# Refining a nanobody against a leucine-rich repeat protein

Our target is Leucine Rich repeats (2 copies), from a Planctomycetaceae bacterium.

Target sequence: MTAVLLKGSRVGDETVATLHETPNIEALDLSDTLVTDESLQIIGGMAQLRILFLDRSNVSGVDLSDLGKLTRLQYLGVTVLGLTEDARAELQRQLPEVSISDD

Starting nanobody, numbered sequentially: QVQLQESGGGLVQAGGSLRLSCAASGRLSKHYQVGWFRQAPGKEREFVAAINANVDFPKYVDSVKGRFTISRDNSKNTVYLEMNSLKPEDTAVYYCGAGKKFTLDFDSEEVYDYWGQGTQVTVSS

Computed backbone of the complex, before any changes:
């Protein structure tokens, strides 16, 4: 399993942009980072991703539709993002099997 | 308030098998994580295996890969550790821990909020 663990670092979208060179990432932990919505398109292209943490990052919880392409995703951590009911419902419809943790 | 109870330990000869159970009373969180740890006499408690409620991503310490299998039965609120090809080095008290959130730091005791009292596994030569 290929995992990129950046939790709690001061990394931002610039670092995420470098990750598209590594297309086999299965787990990505961006909790407590400076990552924003600008990274969602890149993350959405990581087709092997099964586990994604965005907890307490600068990603907004308003539109996560780019993540709908992650057909292998099993877990999404989105604590303290301000996830809206609409954004949650839309993502859950796109990915019926994903476990979305926003508590 | 969650209470964990391990069972299934015992004395077994090398090469034998045991199945440990970790039964939870009370409500585990929706995204719980359960980990098995073990502590042999004179050693620090070490990580053995972990499983999440919803993610099919079991993790194992290298020394047990291919011999141990962690699984869950959510209808029984129970996590199992199937231990095959047991060795004397597997002799330890086995503890299950439960955490409220899934984390990739699964081998750290700090991420588990609730613990059982342990079950003894003794593997004779």

Every structure and binding effect we discuss is predicted rather than measured.

## N54Y, V55N and F102T

We begin with the binder's Asn54, against target Ser99, and its Val55 and Phe102, which share target Ile51 and Tyr75. In predicted binding, these substitutions make the binder far inferior to the parent sequence, our best design so far. No reliable pose emerges, plausibly because polar replacements cover a hydrophobic patch poorly.

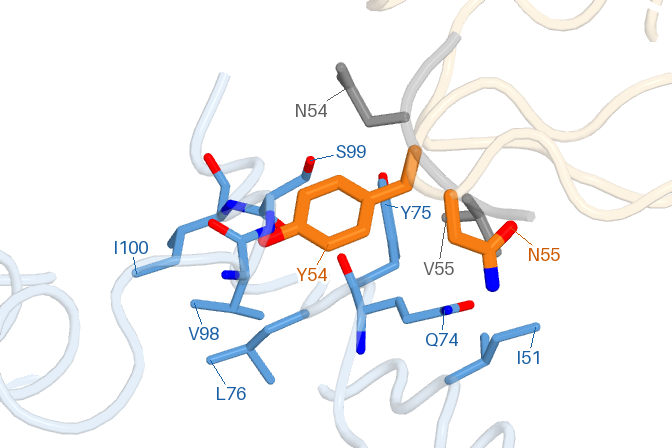
V55N and N54Y overlaid on the earlier pose, with old side chains gray, new ones orange, and target residues including Ile51, Tyr75 and Ser99 blue. Each close-up shows one of several predicted models, with close polar atoms joined by dashes; the discussion ignores those that don't recur across predictions.

## H31T, F57I and F102Y

The binder's His31 lies against target Tyr75, Ser99 and Ser101, its Phe57 against Met1, Arg50 and Ile51, and its Phe102 against Ile51, Phe53 and Tyr75. There is reason to expect much weaker binding from this step. The binder's placement becomes uncertain; losing rings or burying a hydroxyl could be responsible.

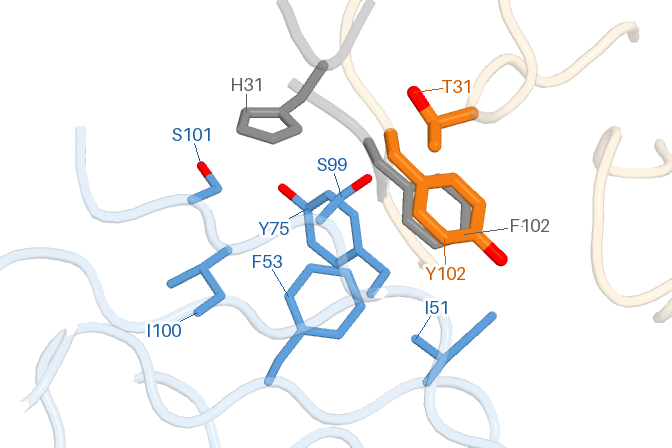
F102Y and H31T near target Phe53, Tyr75 and Ser99.

## H31Y, N54Y and T103S

Binder His31 and Asn54 both meet target Ser99, while Thr103 grazes target Phe53. What this step produces is essentially unaltered predicted binding, so we keep the parent sequence.

The pose shifts, though. Binder Tyr31 has no lasting contact, and Tyr54 takes over target Ile51, Gln74 and Tyr75 from Val55, which moves to target Met1. Target Arg50 gains a backbone hydrogen bond with binder Tyr54 and a salt bridge with Asp56. Gains and losses may simply cancel.

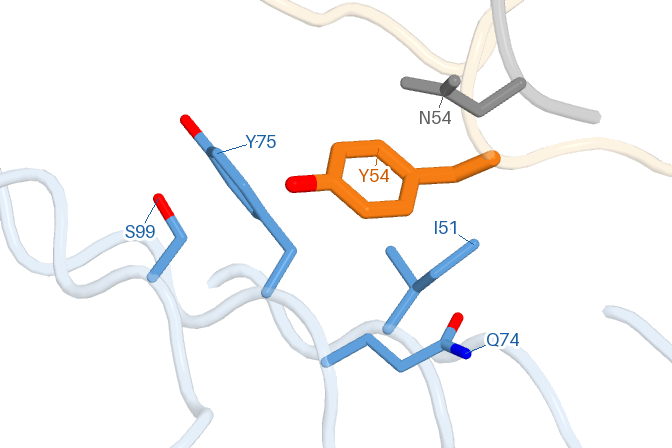
N54Y near target Ile51, Gln74 and Tyr75, with the old binder overlaid on the new pose.

## N54W, K59Y and F102D

Binder Asn54 touches target Ser99, Lys59 brushes target Met1, and Phe102 covers the hydrophobic patch. In modelled binding, this variant is far inferior to the parent sequence. It has no dependable pose, and I suspect the cost of burying a charged aspartate.

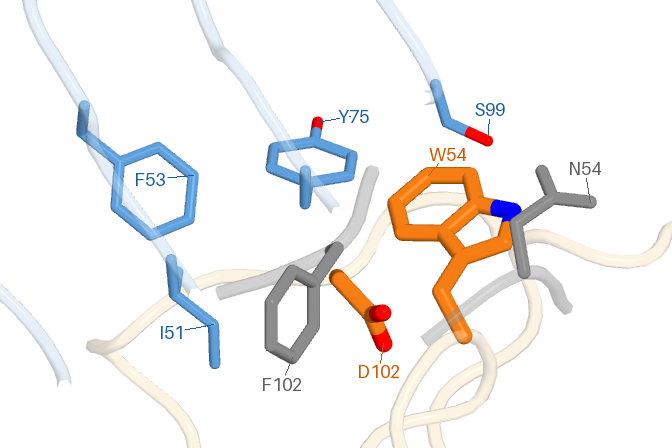
F102D and N54W near target Phe53, Tyr75 and Ser99.

## D56R, F57T and L104A

Target Arg50 has a backbone hydrogen bond with binder Asp56 and also touches Phe57, while binder Leu104 rests on target Leu5 and Phe53. We have reason to expect far weaker binding here. No clear pose remains. Smaller side chains probably sacrifice packing, and the new arginine may repel target Arg50.

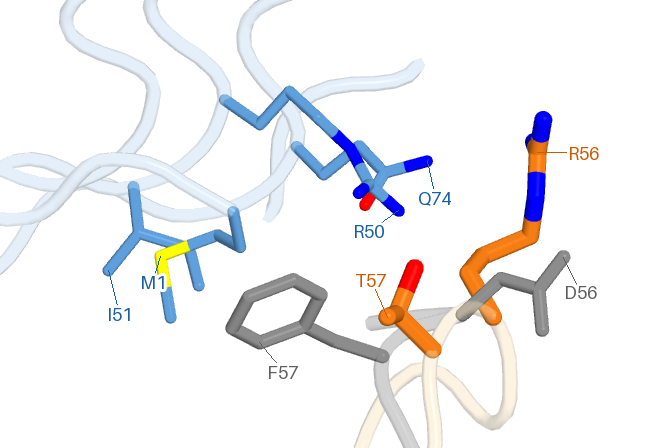
D56R and F57T overlaid on the earlier pose, near target Met1 and Arg50.

## F102I, T103I and L104G

These neighbors in the binder's CDR3 loop all reach target Phe53, Thr103 only lightly. What the substitutions produce is much weaker computed binding. Without a trustworthy pose, we can only infer that removing both the ring and the leucine side chain strips away too much nonpolar surface.

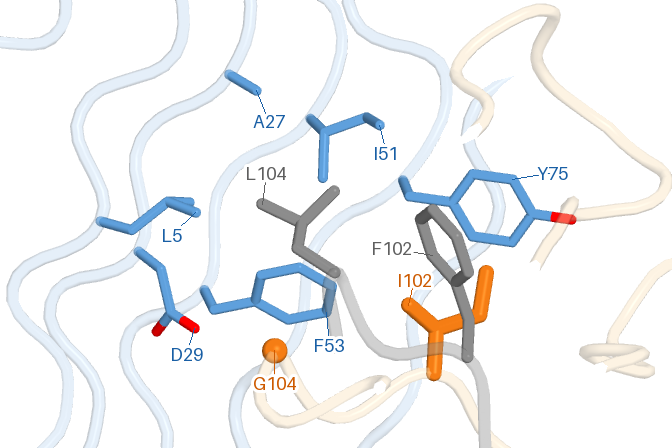
F102I and L104G near target Leu5, Ile51 and Phe53.

## H31M, V55N and K59Y

Binder His31 and Val55 share target Tyr75, and Lys59 skims target Met1. For binding the target, the result is predicted to be far inferior to the parent sequence. The pose is unresolved even with CDR3 intact, perhaps because polar Asn55 suits target Ile51 and Tyr75 poorly.

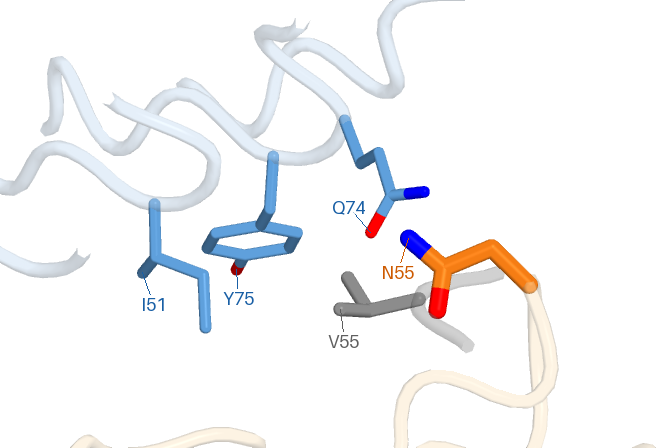
V55N near target Ile51, Gln74 and Tyr75.

## H31N, V55I and D105E

Binder His31 leans on target Ser99 and its neighbors, Val55 sits on target Ile51, Gln74 and Tyr75, and Asp105 just reaches target Lys7. There is reason to expect stronger binding, and this becomes the parent sequence.

Asn31 now hydrogen-bonds to target Ser99, Ile55 keeps valine's partners, and Glu105 forms a salt bridge with target Lys7. An extra carbon plausibly gives isoleucine fuller packing and glutamate better reach, though we cannot divide the credit.

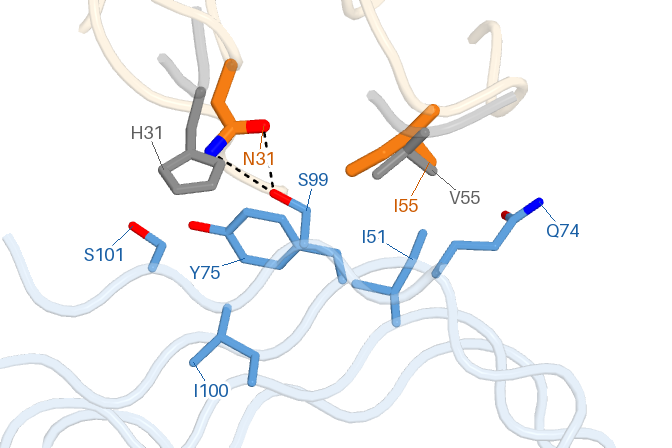
H31N and V55I near target Ile51, Tyr75 and Ser99.

## I55L, K101Q and L104A

Binder Ile55 and Leu104 now share target Ile51, while Lys101 grazes target Asp103. What this step produces is far weaker predicted binding. No convincing pose appears; alanine is probably too short to replace leucine, although the other substitutions may contribute.

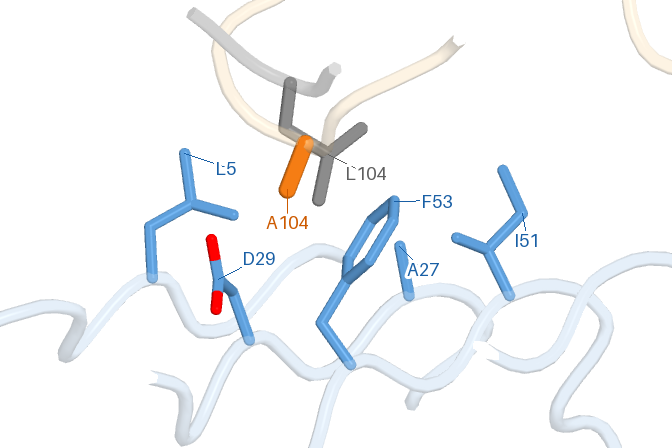
L104A near target Leu5, Ile51 and Phe53.

## D56V, L104F and E105F

Binder Asp56 bonds to target Arg50, Leu104 contacts target Leu5, Ile51 and Phe53, and Glu105 pairs with target Lys7. In computed binding, these substitutions leave the binder far inferior to the parent sequence. Its placement is unclear, but phenylalanine cannot keep the salt bridge, and the added rings may crowd the interface.

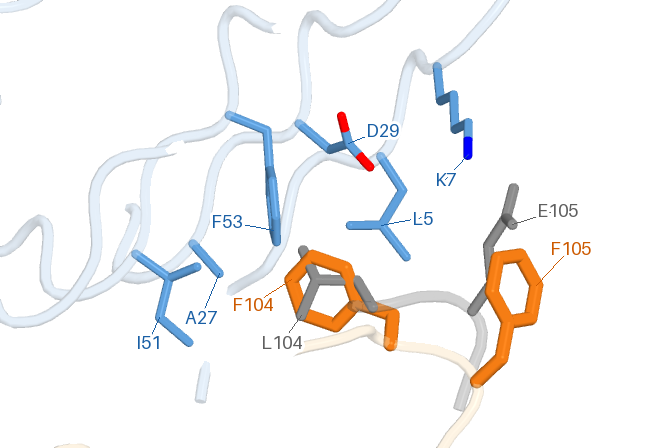
L104F and E105F near target Leu5, Lys7 and Phe53.

## D56E, F102W and L104F

Here we enlarge binder Asp56, beside target Arg50, along with Phe102 and Leu104, both on target Ile51 and Phe53. We can expect much weaker binding. No reliable pose is found although each side chain keeps its chemical class, which suggests that size and shape matter.

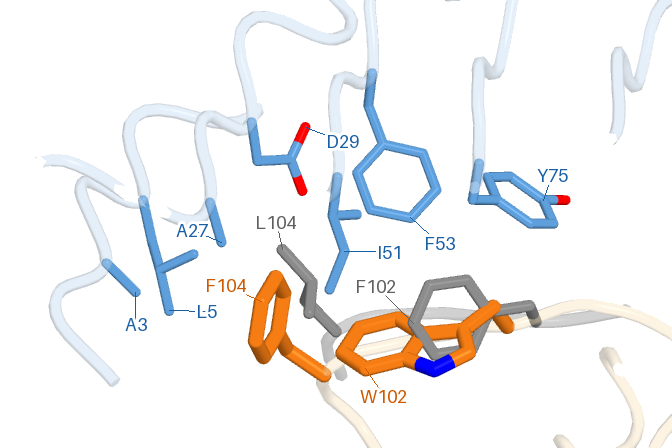
L104F and F102W near target Leu5, Phe53 and Tyr75.

## S29G, T103S and E109L

Binder Ser29 and Glu109 have no regular partners on the target, and Thr103 brushes target Phe53. What we get is about the same predicted binding, so the parent sequence stays. Ser103 keeps that light touch, and binder Lys101 gains a salt bridge with target Asp55, to no evident benefit. The substituted positions seem tolerant.

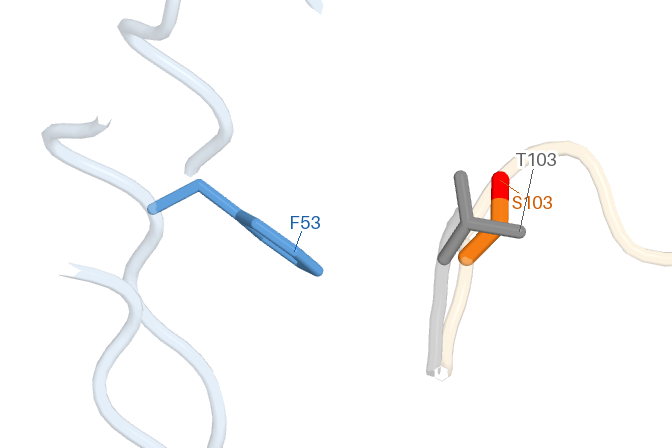
T103S beside target Phe53.

## P58T, E109L and E110G

None of the binder's Pro58, Glu109 and Glu110 consistently touches the target. In predicted binding, these substitutions make the binder far superior to the parent sequence, and we carry them all forward.

The new residues make no lasting contact either. Elsewhere, binder Asp56 adds a backbone hydrogen bond to target Gln74, and Phe57 leaves target Ile51. The contacts hardly explain so large a gain; perhaps removing a proline and adding a glycine lets the loops settle differently.

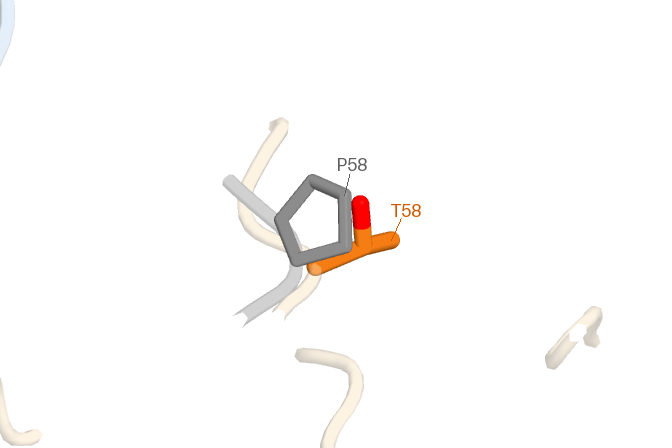
P58T, with no target residue close enough to draw.

## N54S, D56N and L104H

Binder Asn54 skims target Ser99, Asp56 bonds to target Arg50 and Gln74, and Leu104 nestles among target Leu5, Ala27, Ile51 and Phe53. There is reason to expect far weaker binding. The pose becomes uncertain, possibly because polar histidine fits that nonpolar site badly.

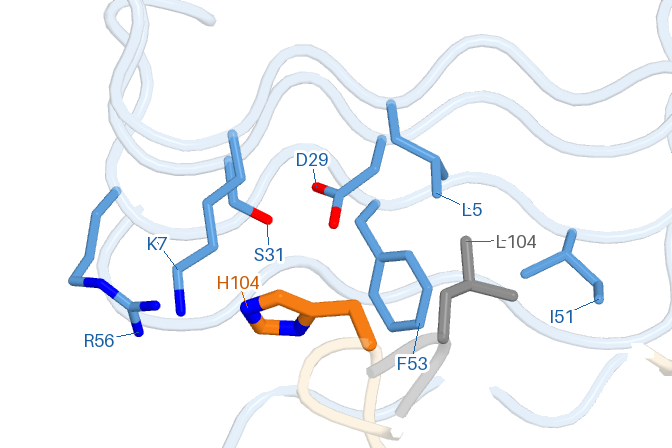
L104H near target Leu5, Ile51 and Phe53.

## N54R, I55V and K101R

Binder Asn54 grazes target Ser99, Ile55 covers target Ile51, Gln74 and Tyr75, and Lys101 forms a salt bridge with target Asp103. What this step produces is much weaker modelled binding.

Arg101 keeps the bridge, Arg54 only brushes target Glu97 and Ser99, and Val55 loses target Gln74. Reduced packing may contribute, but these modest changes do not fully explain the drop.

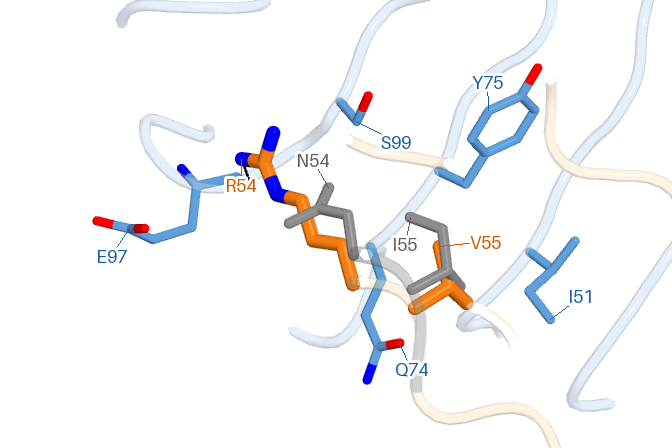
I55V and N54R near target Gln74, Tyr75, Glu97 and Ser99.

## I55F, D56N and L104N

Binder Ile55 and Leu104 both press on target Ile51, while Asp56 bonds to target Arg50 and Gln74. As a binder, this variant is predicted to be far inferior to the parent sequence. It lacks a dependable pose; Phe55 may be too bulky and Asn104 too polar.

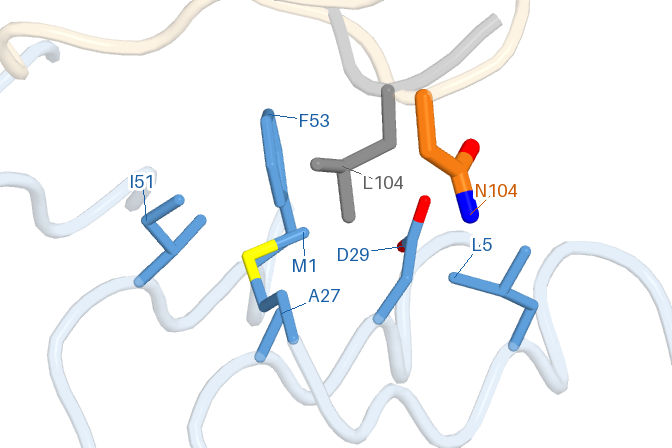
L104N overlaid on the earlier pose, near target Leu5, Ala27 and Phe53.

## D56S, F102E and L104T

We again replace binder Asp56, partner of target Arg50 and Gln74, now with Phe102 and Leu104 over target Ile51 and Phe53. We should expect much weaker binding. No clear pose survives, likely because glutamate and threonine are poor partners for a hydrophobic surface.

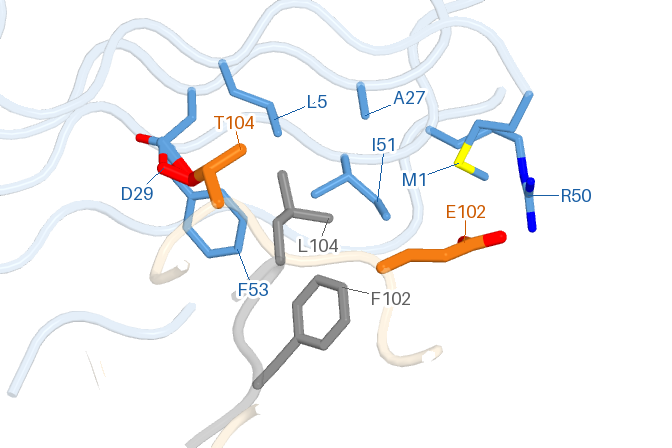
L104T and F102E near target Leu5, Ile51 and Phe53.

## D56T, K59Y and F102M

Binder Asp56 holds its backbone hydrogen bonds, Lys59 just reaches target Met1, and Phe102 lies on target Ile51, Phe53 and Tyr75. What these substitutions produce is far weaker predicted binding.

Met102 keeps the ring's partners and Tyr59 settles against target Met1, but Thr56 disengages. Target Ile51 regains binder Phe57 and loses Leu104. The new packing probably cannot repay the lost hydrogen bonds and aromatic ring.

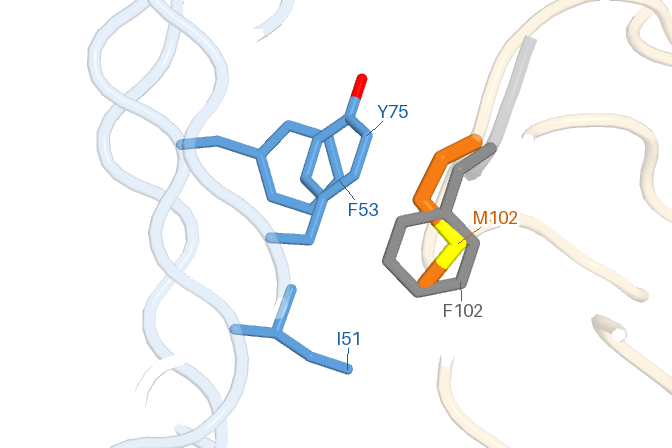
F102M near target Ile51, Phe53 and Tyr75.

## What this target wants

Our best design carries H31N, V55I, P58T, D105E, E109L and E110G. It is predicted to bind far better than the starting nanobody, with a well-defined interface.

Final sequence: QVQLQESGGGLVQAGGSLRLSCAASGRLSKNYQVGWFRQAPGKEREFVAAINANIDFTKYVDSVKGRFTISRDNSKNTVYLEMNSLKPEDTAVYYCGAGKKFTLEFDSLGVYDYWGQGTQVTVSS

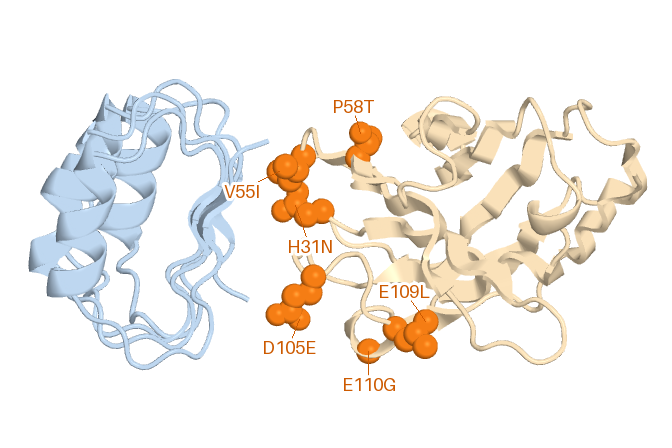
The final complex, with the target pale blue, the binder pale orange, and side chains that differ from the start as orange spheres.

The predictions favor a closely fitted hydrophobic center on the target's strands. Binder Ile55, Phe102 and Leu104 converge on target Ile51 and together cover Leu5, Ala27, Phe53 and Tyr75, while binder Phe57 rests on target Met1.

Around that center, they favor polar partners: binder Asn31 for target Ser99, Asp56 for backbone hydrogen bonds with target Arg50 and Gln74, and Lys101 and Glu105 for the opposite charges of target Asp103 and Lys7. Binder Thr58, Leu109 and Gly110 are favored as a group, apparently acting indirectly.

Because substitutions always come in combinations here, each individual preference is an inference. Still, every step that alters binder Asp56, Phe57, Phe102 or Leu104 fares far worse. The predictions therefore favor keeping those residues, and avoiding polar, charged, shrunken or oversized side chains in the hydrophobic center.